# Nanobody design against dynein light chain roadblock

Target, dynein light chain roadblock from Bilateria: MSSDIEETIKRIQSQKGVVGVIIMDNIGRAIRSTLDDETTNQHSLSLHQLCDKSKNTVKEMDASNDLTFLRLRTKKNEILVAPDKEYMIAVIYKAPA

Starting nanobody (VHH), numbered sequentially along the chain: DVQLVESGGGLVQPGGSLRLSCAASGRGVSRYTKGWFRQAPGKEREFIGAIRASGGSPYYALSEYGRFTISRDNSKNTLYLQMNSLRPEDTAVYYCAAGVLLFLPDVAVVDYWGQGTLVTVSS

Predicted starting complex, target first:
Amino acid sequence: MSSDIEETIKRIQSQKGVVGVIIMDNIGRAIRSTLDDETTNQHSLSLHQLCDKSKNTVKEMDASNDLTFLRLRTKKNEILVAPDKEYMIAVIYKAPA
Amino acid sequence: DVQLVESGGGLVQPGGSLRLSCAASGRGVSRYTKGWFRQAPGKEREFIGAIRASGGSPYYALSEYGRFTISRDNSKNTLYLQMNSLRPEDTAVYYCAAGVLLFLPDVAVVDYWGQGTLVTVSS
Repeated sequence: MSSDIEETIKRIQSQKGVVGVIIMDNIGRAIRSTLDDETTNQHSLSLHQLCDKSKNTVKEMDASNDLTFLRLRTKKNEILVAPDKEYMIAVIYKAPA
Repeated sequence: DVQLVESGGGLVQPGGSLRLSCAASGRGVSRYTKGWFRQAPGKEREFIGAIRASGGSPYYALSEYGRFTISRDNSKNTLYLQMNSLRPEDTAVYYCAAGVLLFLPDVAVVDYWGQGTLVTVSS
């Protein structure tokens, strides 16, 4: 992970409402996180599996289409998940009151 | 490190088309996700769309259906915004932007901005 990536993660984390940033490898292991280990471990594999399933669903519906990001809104927060070739990025933030 | 130079802005009549270009240069520029934003007078800067550094399909803000198309040159350092069926409300300064990891519609973490190119849609 280059220093540019580390600085970008810091800048994402400093955005209004952002609670955490998790970067996962292509099998769902967290490789960088701004959250504590317990929270990171609880969610990284599950978010990766959901994103992979969602990618396949989009392709099954239209083979010429691509999933670009996934948005989950929950009781406590909102989670944005974006797949990439080498890794997957999750940004967790608290929805404005 | 990275420089972004927009061009192609100008005055165009409603219903017309315009193609904006963004020449990107600098160390490591190919590793940046690149995209377009705009800012109309008196409004906040608005995300239009982007292409990830890793490739793949361009993605767009939900409000930008069908009239705007983002593409990238085979020389890999030039980004385009094709705007069709232009309306007076498209009048804005259009900015090229670059970021290391991602542009999400709600989380605009931009590392580099261009200076902008003005597009005026008026009869």

All structures and effects on binding described here are computed, and none has been tested by experiment.

## 1. Val110Glu

Val110Glu, in the binder's CDR3, is computed to be unfavorable relative to the starting design. It replaces a small hydrophobic side chain with a negatively charged one. Neither design is placed reliably on the target, so contacts cannot explain the result.

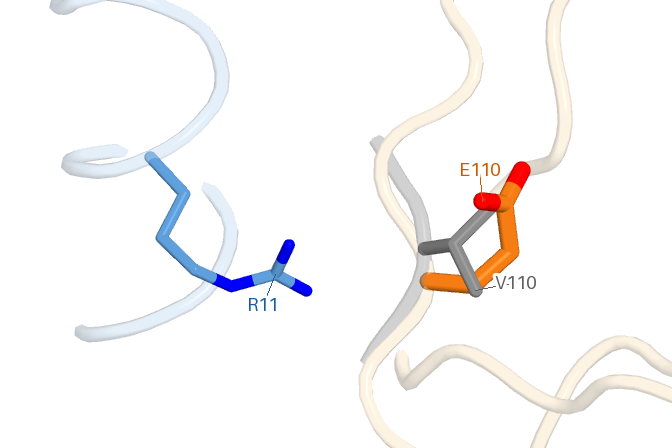
Val110Glu near target Arg11, with the old side chain in gray, the new one in orange and the target in blue. Here and below, any dashes link polar atoms that lie close in one sampled model; the description keeps to bonds found in a majority of the models.

## 2. Val100His/Val107His/Val110Asn

Predicted affinity decreases with Val100His/Val107His/Val110Asn. Three CDR3 valines become polar, which may remove hydrophobic surface that the loop could bury. The binding mode remains uncertain, so this reading is tentative, and the starting design stays the running best.

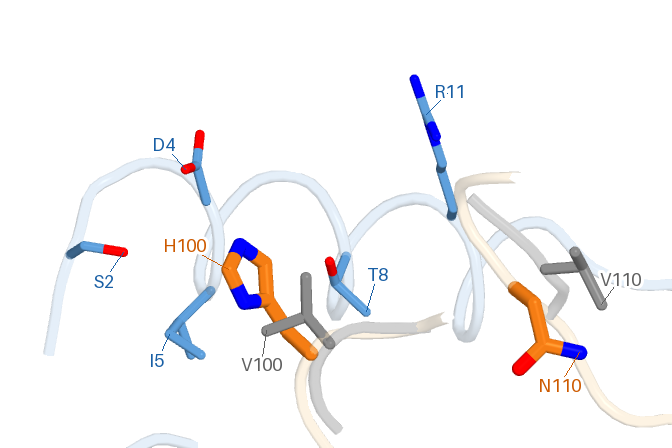
Val100His and Val110Asn with target Ser2, Asp4, Ile5, Thr8 and Arg11.

## 3. Arg31Val/Leu102Tyr/Asp106Trp

Arg31Val/Leu102Tyr/Asp106Trp is also computed to be unfavorable. It removes a charge from each of CDR1 and CDR3 and adds two bulky aromatics to CDR3. No dependable arrangement of the complex emerges, and the three effects cannot be separated.

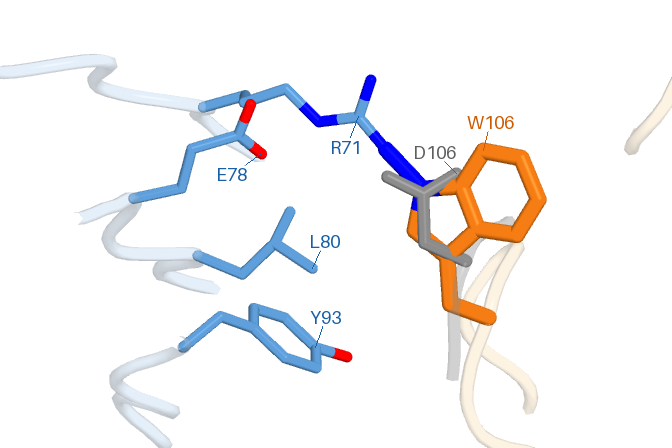
Asp106Trp with target Arg71, Glu78, Leu80 and Tyr93.

## 4. Arg31Phe/Leu104Trp/Pro105Met

With Arg31Phe/Leu104Trp/Pro105Met, predicted affinity decreases. CDR1 and CDR3 each gain an aromatic side chain, and CDR3 loses the backbone restraint of proline. The added hydrophobic bulk does not settle the binder on the target, leaving no trustworthy contacts to interpret.

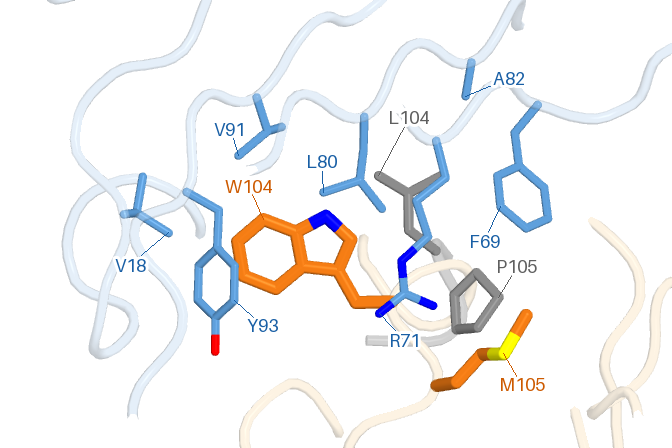
Leu104Trp and Pro105Met among target residues including Phe69, Leu80, Ala82 and Val91.

## 5. Tyr59Leu/Leu104Phe/Pro105Gln

The variant Tyr59Leu/Leu104Phe/Pro105Gln is computed to be unfavorable. Alongside a smaller side chain in CDR2, it again enlarges binder position 104 and removes the neighboring proline. That shared pattern may suit CDR3 poorly, but the modeled complex is too uncertain to show why.

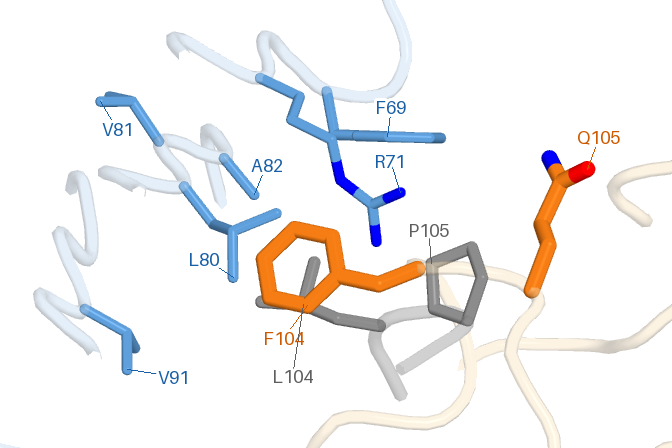
Leu104Phe and Pro105Gln with target Phe69, Arg71, Leu80, Val81, Ala82 and Val91.

## 6. Val109Ala

Predicted affinity increases with Val109Ala, and this variant becomes the running best. The binder now takes up a well-defined position, in which CDR3 residue Ala109 only grazes Thr8 and Arg11 on a target helix. Since alanine contributes so little contact itself, a plausible explanation is that removing valine's branches lets the surrounding loop lie against the helix.

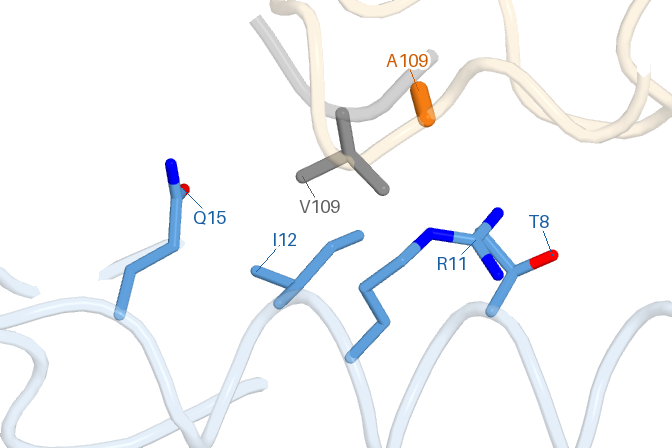
Val109Ala with target Thr8, Arg11, Ile12 and Gln15.

## 7. Tyr59Phe/Phe103Ile/Val107Ala

Tyr59Phe/Phe103Ile/Val107Ala is computed to be strongly favorable, and all three mutations are carried forward. In CDR3, Phe103 rests against target Ala82, Asp84 and Ile89. Ile103 keeps these partners and adds Pro83 and Tyr87. In CDR2, Phe59 lies against target Thr68 as the tyrosine does, while Ala107 in CDR3 gives up a marginal contact with target Gln15.

Nearby, the backbone of binder Val100 gains a hydrogen bond to target Tyr87, and binder Leu101 gains packing against Ile5 and Tyr87. Binder Tyr32 loses its hydrogen bond to target Asp4. The more compact isoleucine may let CDR3 seat more closely, although this variant does not isolate its effect.

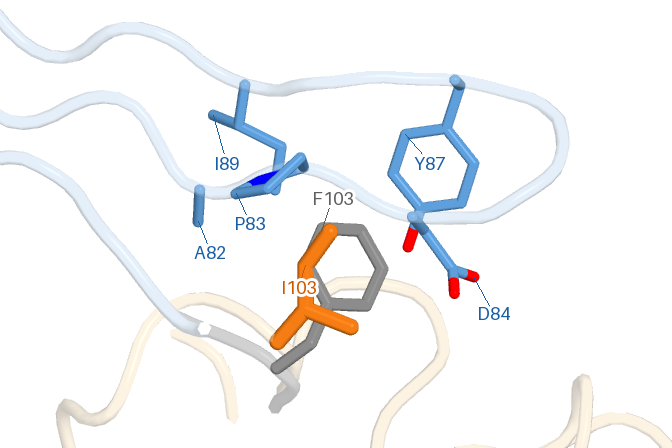
Phe103Ile with target Ala82, Pro83, Asp84, Tyr87 and Ile89.

## 8. Ile103Leu

Predicted affinity decreases with Ile103Leu, so isoleucine stays. Leucine retains contact with target Asp84 and Ile89 but loses Ala82, Pro83 and Tyr87, and binder Leu104 comes away from target Ile12. The two side chains have the same size and similar hydrophobicity, which points to shape: branching next to the backbone appears to fit this site better.

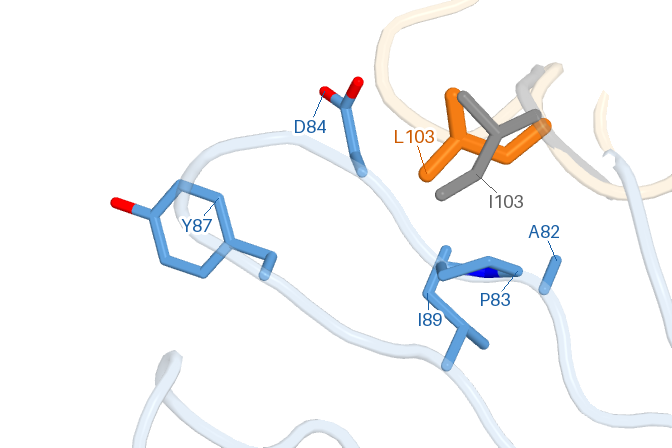
Ile103Leu with target Ala82, Pro83, Asp84, Tyr87 and Ile89.

## 9. Leu101Lys/Pro105Tyr/Val110Glu

Leu101Lys/Pro105Tyr/Val110Glu, all in CDR3, is computed to be strongly unfavorable. In the running best, Leu101 sits among target Ile5, Thr8, Ile23, Tyr87 and Ile89. Binder Pro105 lies against target Phe69, and the backbone of Val110 hydrogen-bonds to target Arg11.

The variant has no reliable binding mode. Burying lysine's charge in a largely hydrophobic patch is a likely cost, though the other mutations may contribute. Any attraction between Glu110 and target Arg11 fails to compensate.

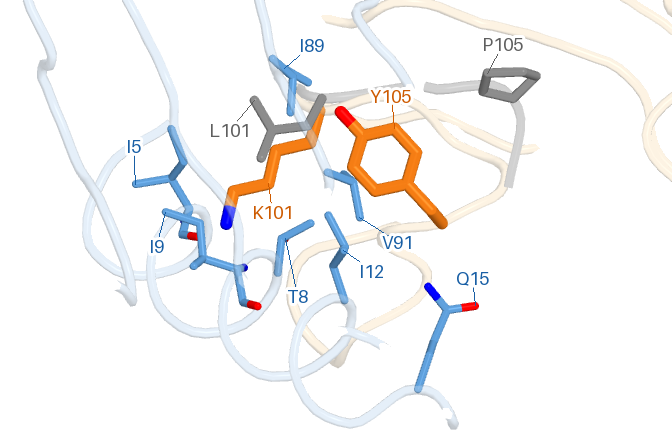
Leu101Lys and Pro105Tyr, overlaid on the earlier design's pose, with target residues including Ile5, Thr8, Ile12 and Ile89.

## 10. Arg31His/Leu104Phe/Val110Ile

Predicted affinity decreases sharply for Arg31His/Leu104Phe/Val110Ile, and the binder's placement becomes uncertain. Before the change, Arg31 in CDR1 only brushes target Met1, and Val110 bonds to target Arg11 through backbone atoms that isoleucine also has. Leu104, however, fits against target Ile12, Leu80 and Val91, where a rigid ring may be too bulky. Variants 4 and 5 agree with this inference, but none of the three changes position 104 alone.

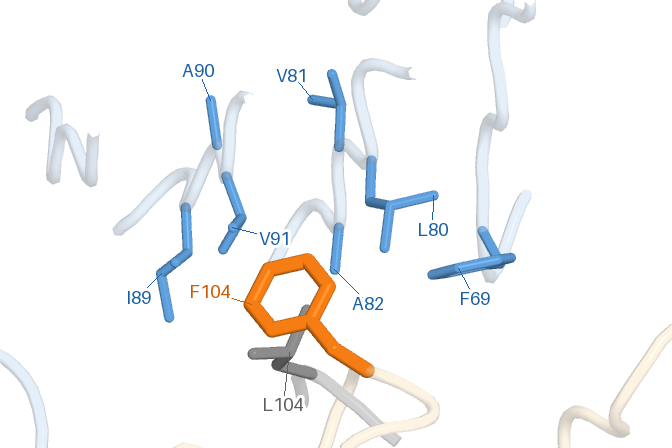
Leu104Phe among target residues including Phe69, Leu80, Ala82, Ile89 and Val91.

## 11. Asp106Ile

Asp106Ile is computed to be favorable and joins the running best. The CDR3 aspartate makes only glancing contact with target Gln15 and Tyr93. Isoleucine's contacts are also light, but extend to Ile12 and Leu80. Placing a carboxylate beside these hydrophobic residues probably carries a desolvation cost that isoleucine avoids.

The gain comes despite losses elsewhere. Target Tyr87 loses its hydrogen bond with binder Val100 and its packing with Leu101, and binder Leu104 parts from target Ile12.

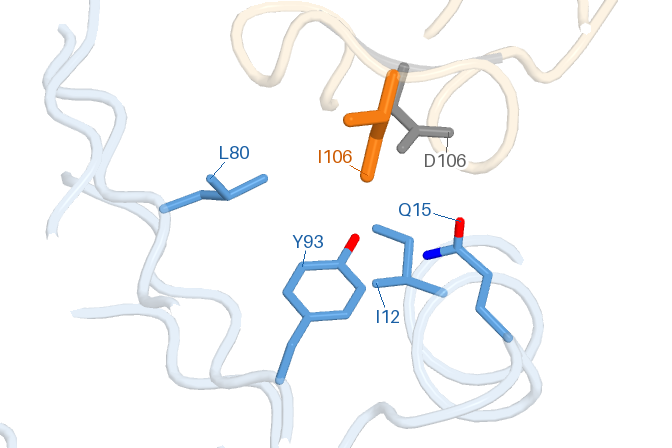
Asp106Ile with target Ile12, Gln15, Leu80 and Tyr93.

## 12. Pro58Thr

Pro58Thr leaves predicted affinity essentially unchanged. Neither residue at this CDR2 position makes a lasting contact with the target, consistent with the neutral result. The running best keeps its proline.

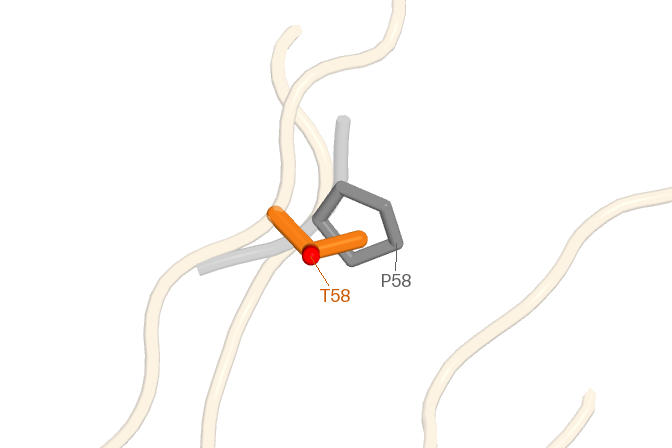
Pro58Thr, with no target residue near enough to be shown.

## 13. Gly28Thr/Phe59Leu/Ala107Val

With Gly28Thr/Phe59Leu/Ala107Val, predicted affinity increases, making this the new running best. Leu59 takes over phenylalanine's packing against target Thr68, so that contact does not need a ring. Position 28 in CDR1 and position 107, now back to its original valine, have no persistent target contact before or after.

Binder Ser57 gains a hydrogen bond to target Asp66. A small adjustment of CDR2 around Leu59 could account for this, but the benefit cannot be assigned to any one mutation.

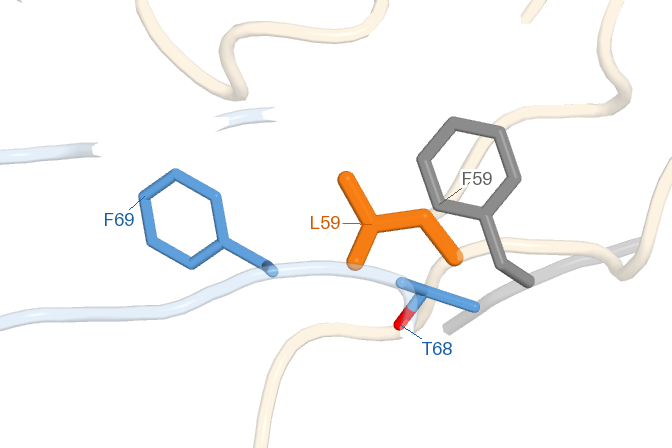
Phe59Leu with target Thr68 and Phe69.

## 14. Leu101Ile/Pro105Leu/Asp111Gln

The CDR3 variant Leu101Ile/Pro105Leu/Asp111Gln is computed to be strongly unfavorable. Asp111 forms a salt bridge with target Arg11 and a hydrogen bond to Thr8, whereas neutral Gln111 merely skims these residues and Asp4. Ile101 still meets target Thr8 and Ile89 but no longer reaches Ile23, and binder Ile103 loses target Tyr87. Leu105 preserves the contact with target Phe69.

Both the lost charge pair and the thinner hydrophobic packing plausibly contribute, in proportions this variant cannot reveal.

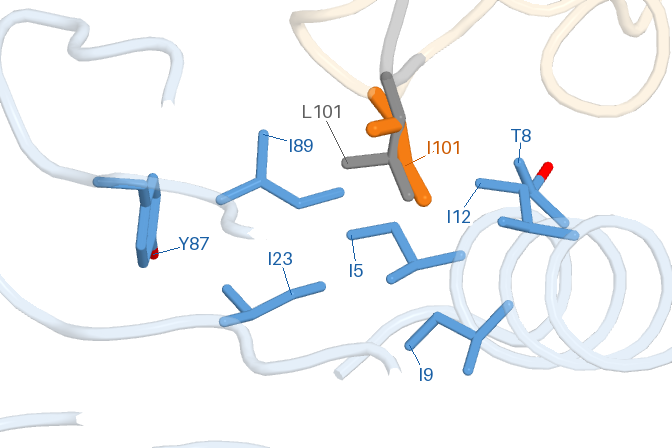
Leu101Ile among target residues including Ile5, Thr8, Ile23, Tyr87 and Ile89.

## 15. Arg52Leu/Leu104Thr/Ile106Gly

A large decrease in predicted affinity follows Arg52Leu/Leu104Thr/Ile106Gly. In the running best, CDR2 residue Arg52 forms a salt bridge with target Asp84 and hydrogen-bonds to the backbone of Thr68 and Pro83. A leucine side chain can do neither.

Threonine also offers less hydrophobic surface than Leu104, which covers target Ala82, Ile89 and Val91, and glycine removes the side chain with which Ile106 meets target Ile12. The variant has no well-defined placement, probably because several supports are removed together.

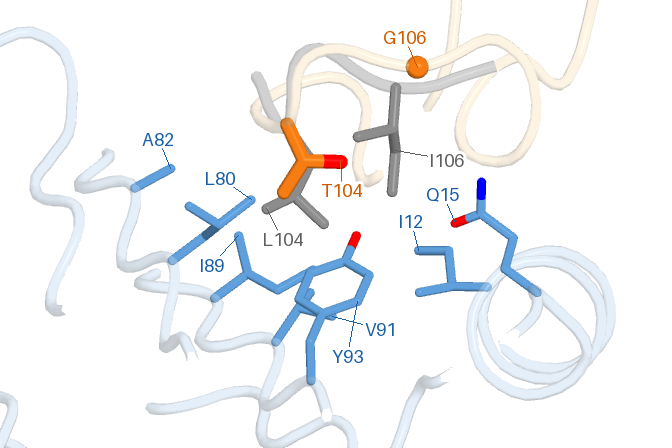
Leu104Thr and Ile106Gly with target residues including Ile12, Leu80, Ala82, Ile89 and Val91.

## 16. Ser57Gln

Ser57Gln is computed to be unfavorable. Ser57 in CDR2 sits against target Asp66 and hydrogen-bonds to it, while Gln57 holds no stable contact. Glutamine can also donate hydrogen bonds, so the likely problem is its length and flexibility at a spot that a short hydroxyl side chain already reaches.

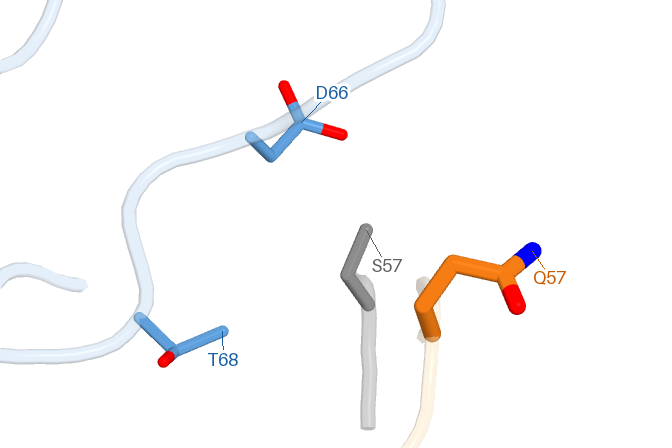
Ser57Gln with target Asp66 and Thr68.

## 17. Leu101Phe/Ala109Thr/Tyr112Arg

Predicted affinity decreases greatly with Leu101Phe/Ala109Thr/Tyr112Arg in CDR3. Yet Phe101 keeps leucine's partners and adds target Ile5 and Tyr87, Thr109 presses on target Ile12 where alanine only grazes the helix, and binder Leu104 gains target Leu80. On the other side, binder Val100 loses target Ile5, and Arg112 lacks tyrosine's faint contact with target Asp4.

These contacts do not readily explain so large a decrease. Crowding against the helix is one possibility, particularly as threonine restores the branched shape removed by Val109Ala. More contact need not mean a better fit.

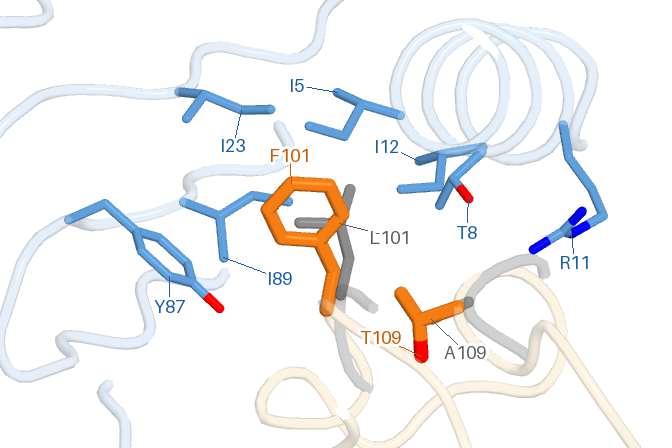
Leu101Phe and Ala109Thr with target Ile5, Thr8, Arg11, Ile12, Ile23, Tyr87 and Ile89.

## Final design

The overall best is variant 13, whose predicted affinity is far above that of the start and whose interface is modeled with confidence. Its net mutations are Gly28Thr/Tyr59Leu/Phe103Ile/Asp106Ile/Val109Ala.

Final sequence: DVQLVESGGGLVQPGGSLRLSCAASGRTVSRYTKGWFRQAPGKEREFIGAIRASGGSPLYALSEYGRFTISRDNSKNTLYLQMNSLRPEDTAVYYCAAGVLLILPIVAAVDYWGQGTLVTVSS

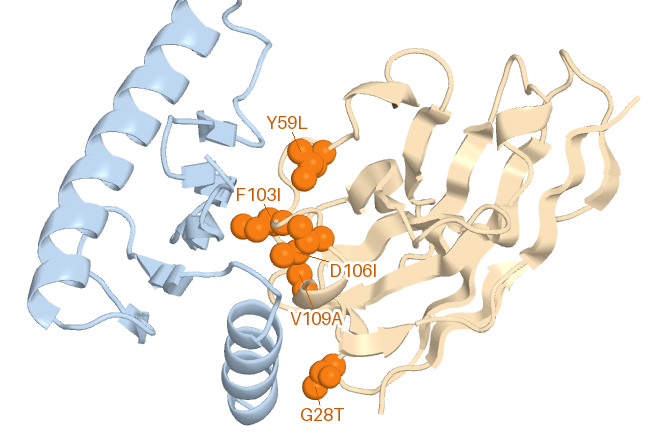
The whole final complex, with the target in pale blue, the binder in pale orange and side chains that differ from the start as orange spheres.

## What the target wants from a binder

The predictions favor an aliphatic CDR3 spanning the target's helix and strands. Binder Leu101 meets target Thr8, Ile23 and Ile89, while Ile103 and Leu104 cover the patch around target Ala82, Ile89 and Val91. Binder Pro105 and Ile106 rest on target Phe69 and Ile12, respectively. Single mutations support isoleucine over leucine at 103, isoleucine over aspartate at 106, and a small alanine over valine at 109.

Polar contacts flank this core in the favored model. Target Arg11 pairs with binder Asp111 and bonds to the backbone of Ala108 and Val110, while target Asp4 bonds to binder Tyr32. In CDR2, Arg52 and Ser54 engage target Asp84, and the short Ser57 bonds to target Asp66. Position 58 tolerates threonine, and leucine suffices at 59.

The predictions disfavor glutamine at binder position 57 and glutamate at 110. With less certainty, because the mutations come in groups, they also argue against charge at 101, aromatic bulk at 101, 103 or 104, trimming the hydrophobic side chains at 104 and 106, and removing the charges of Arg52 or Asp111.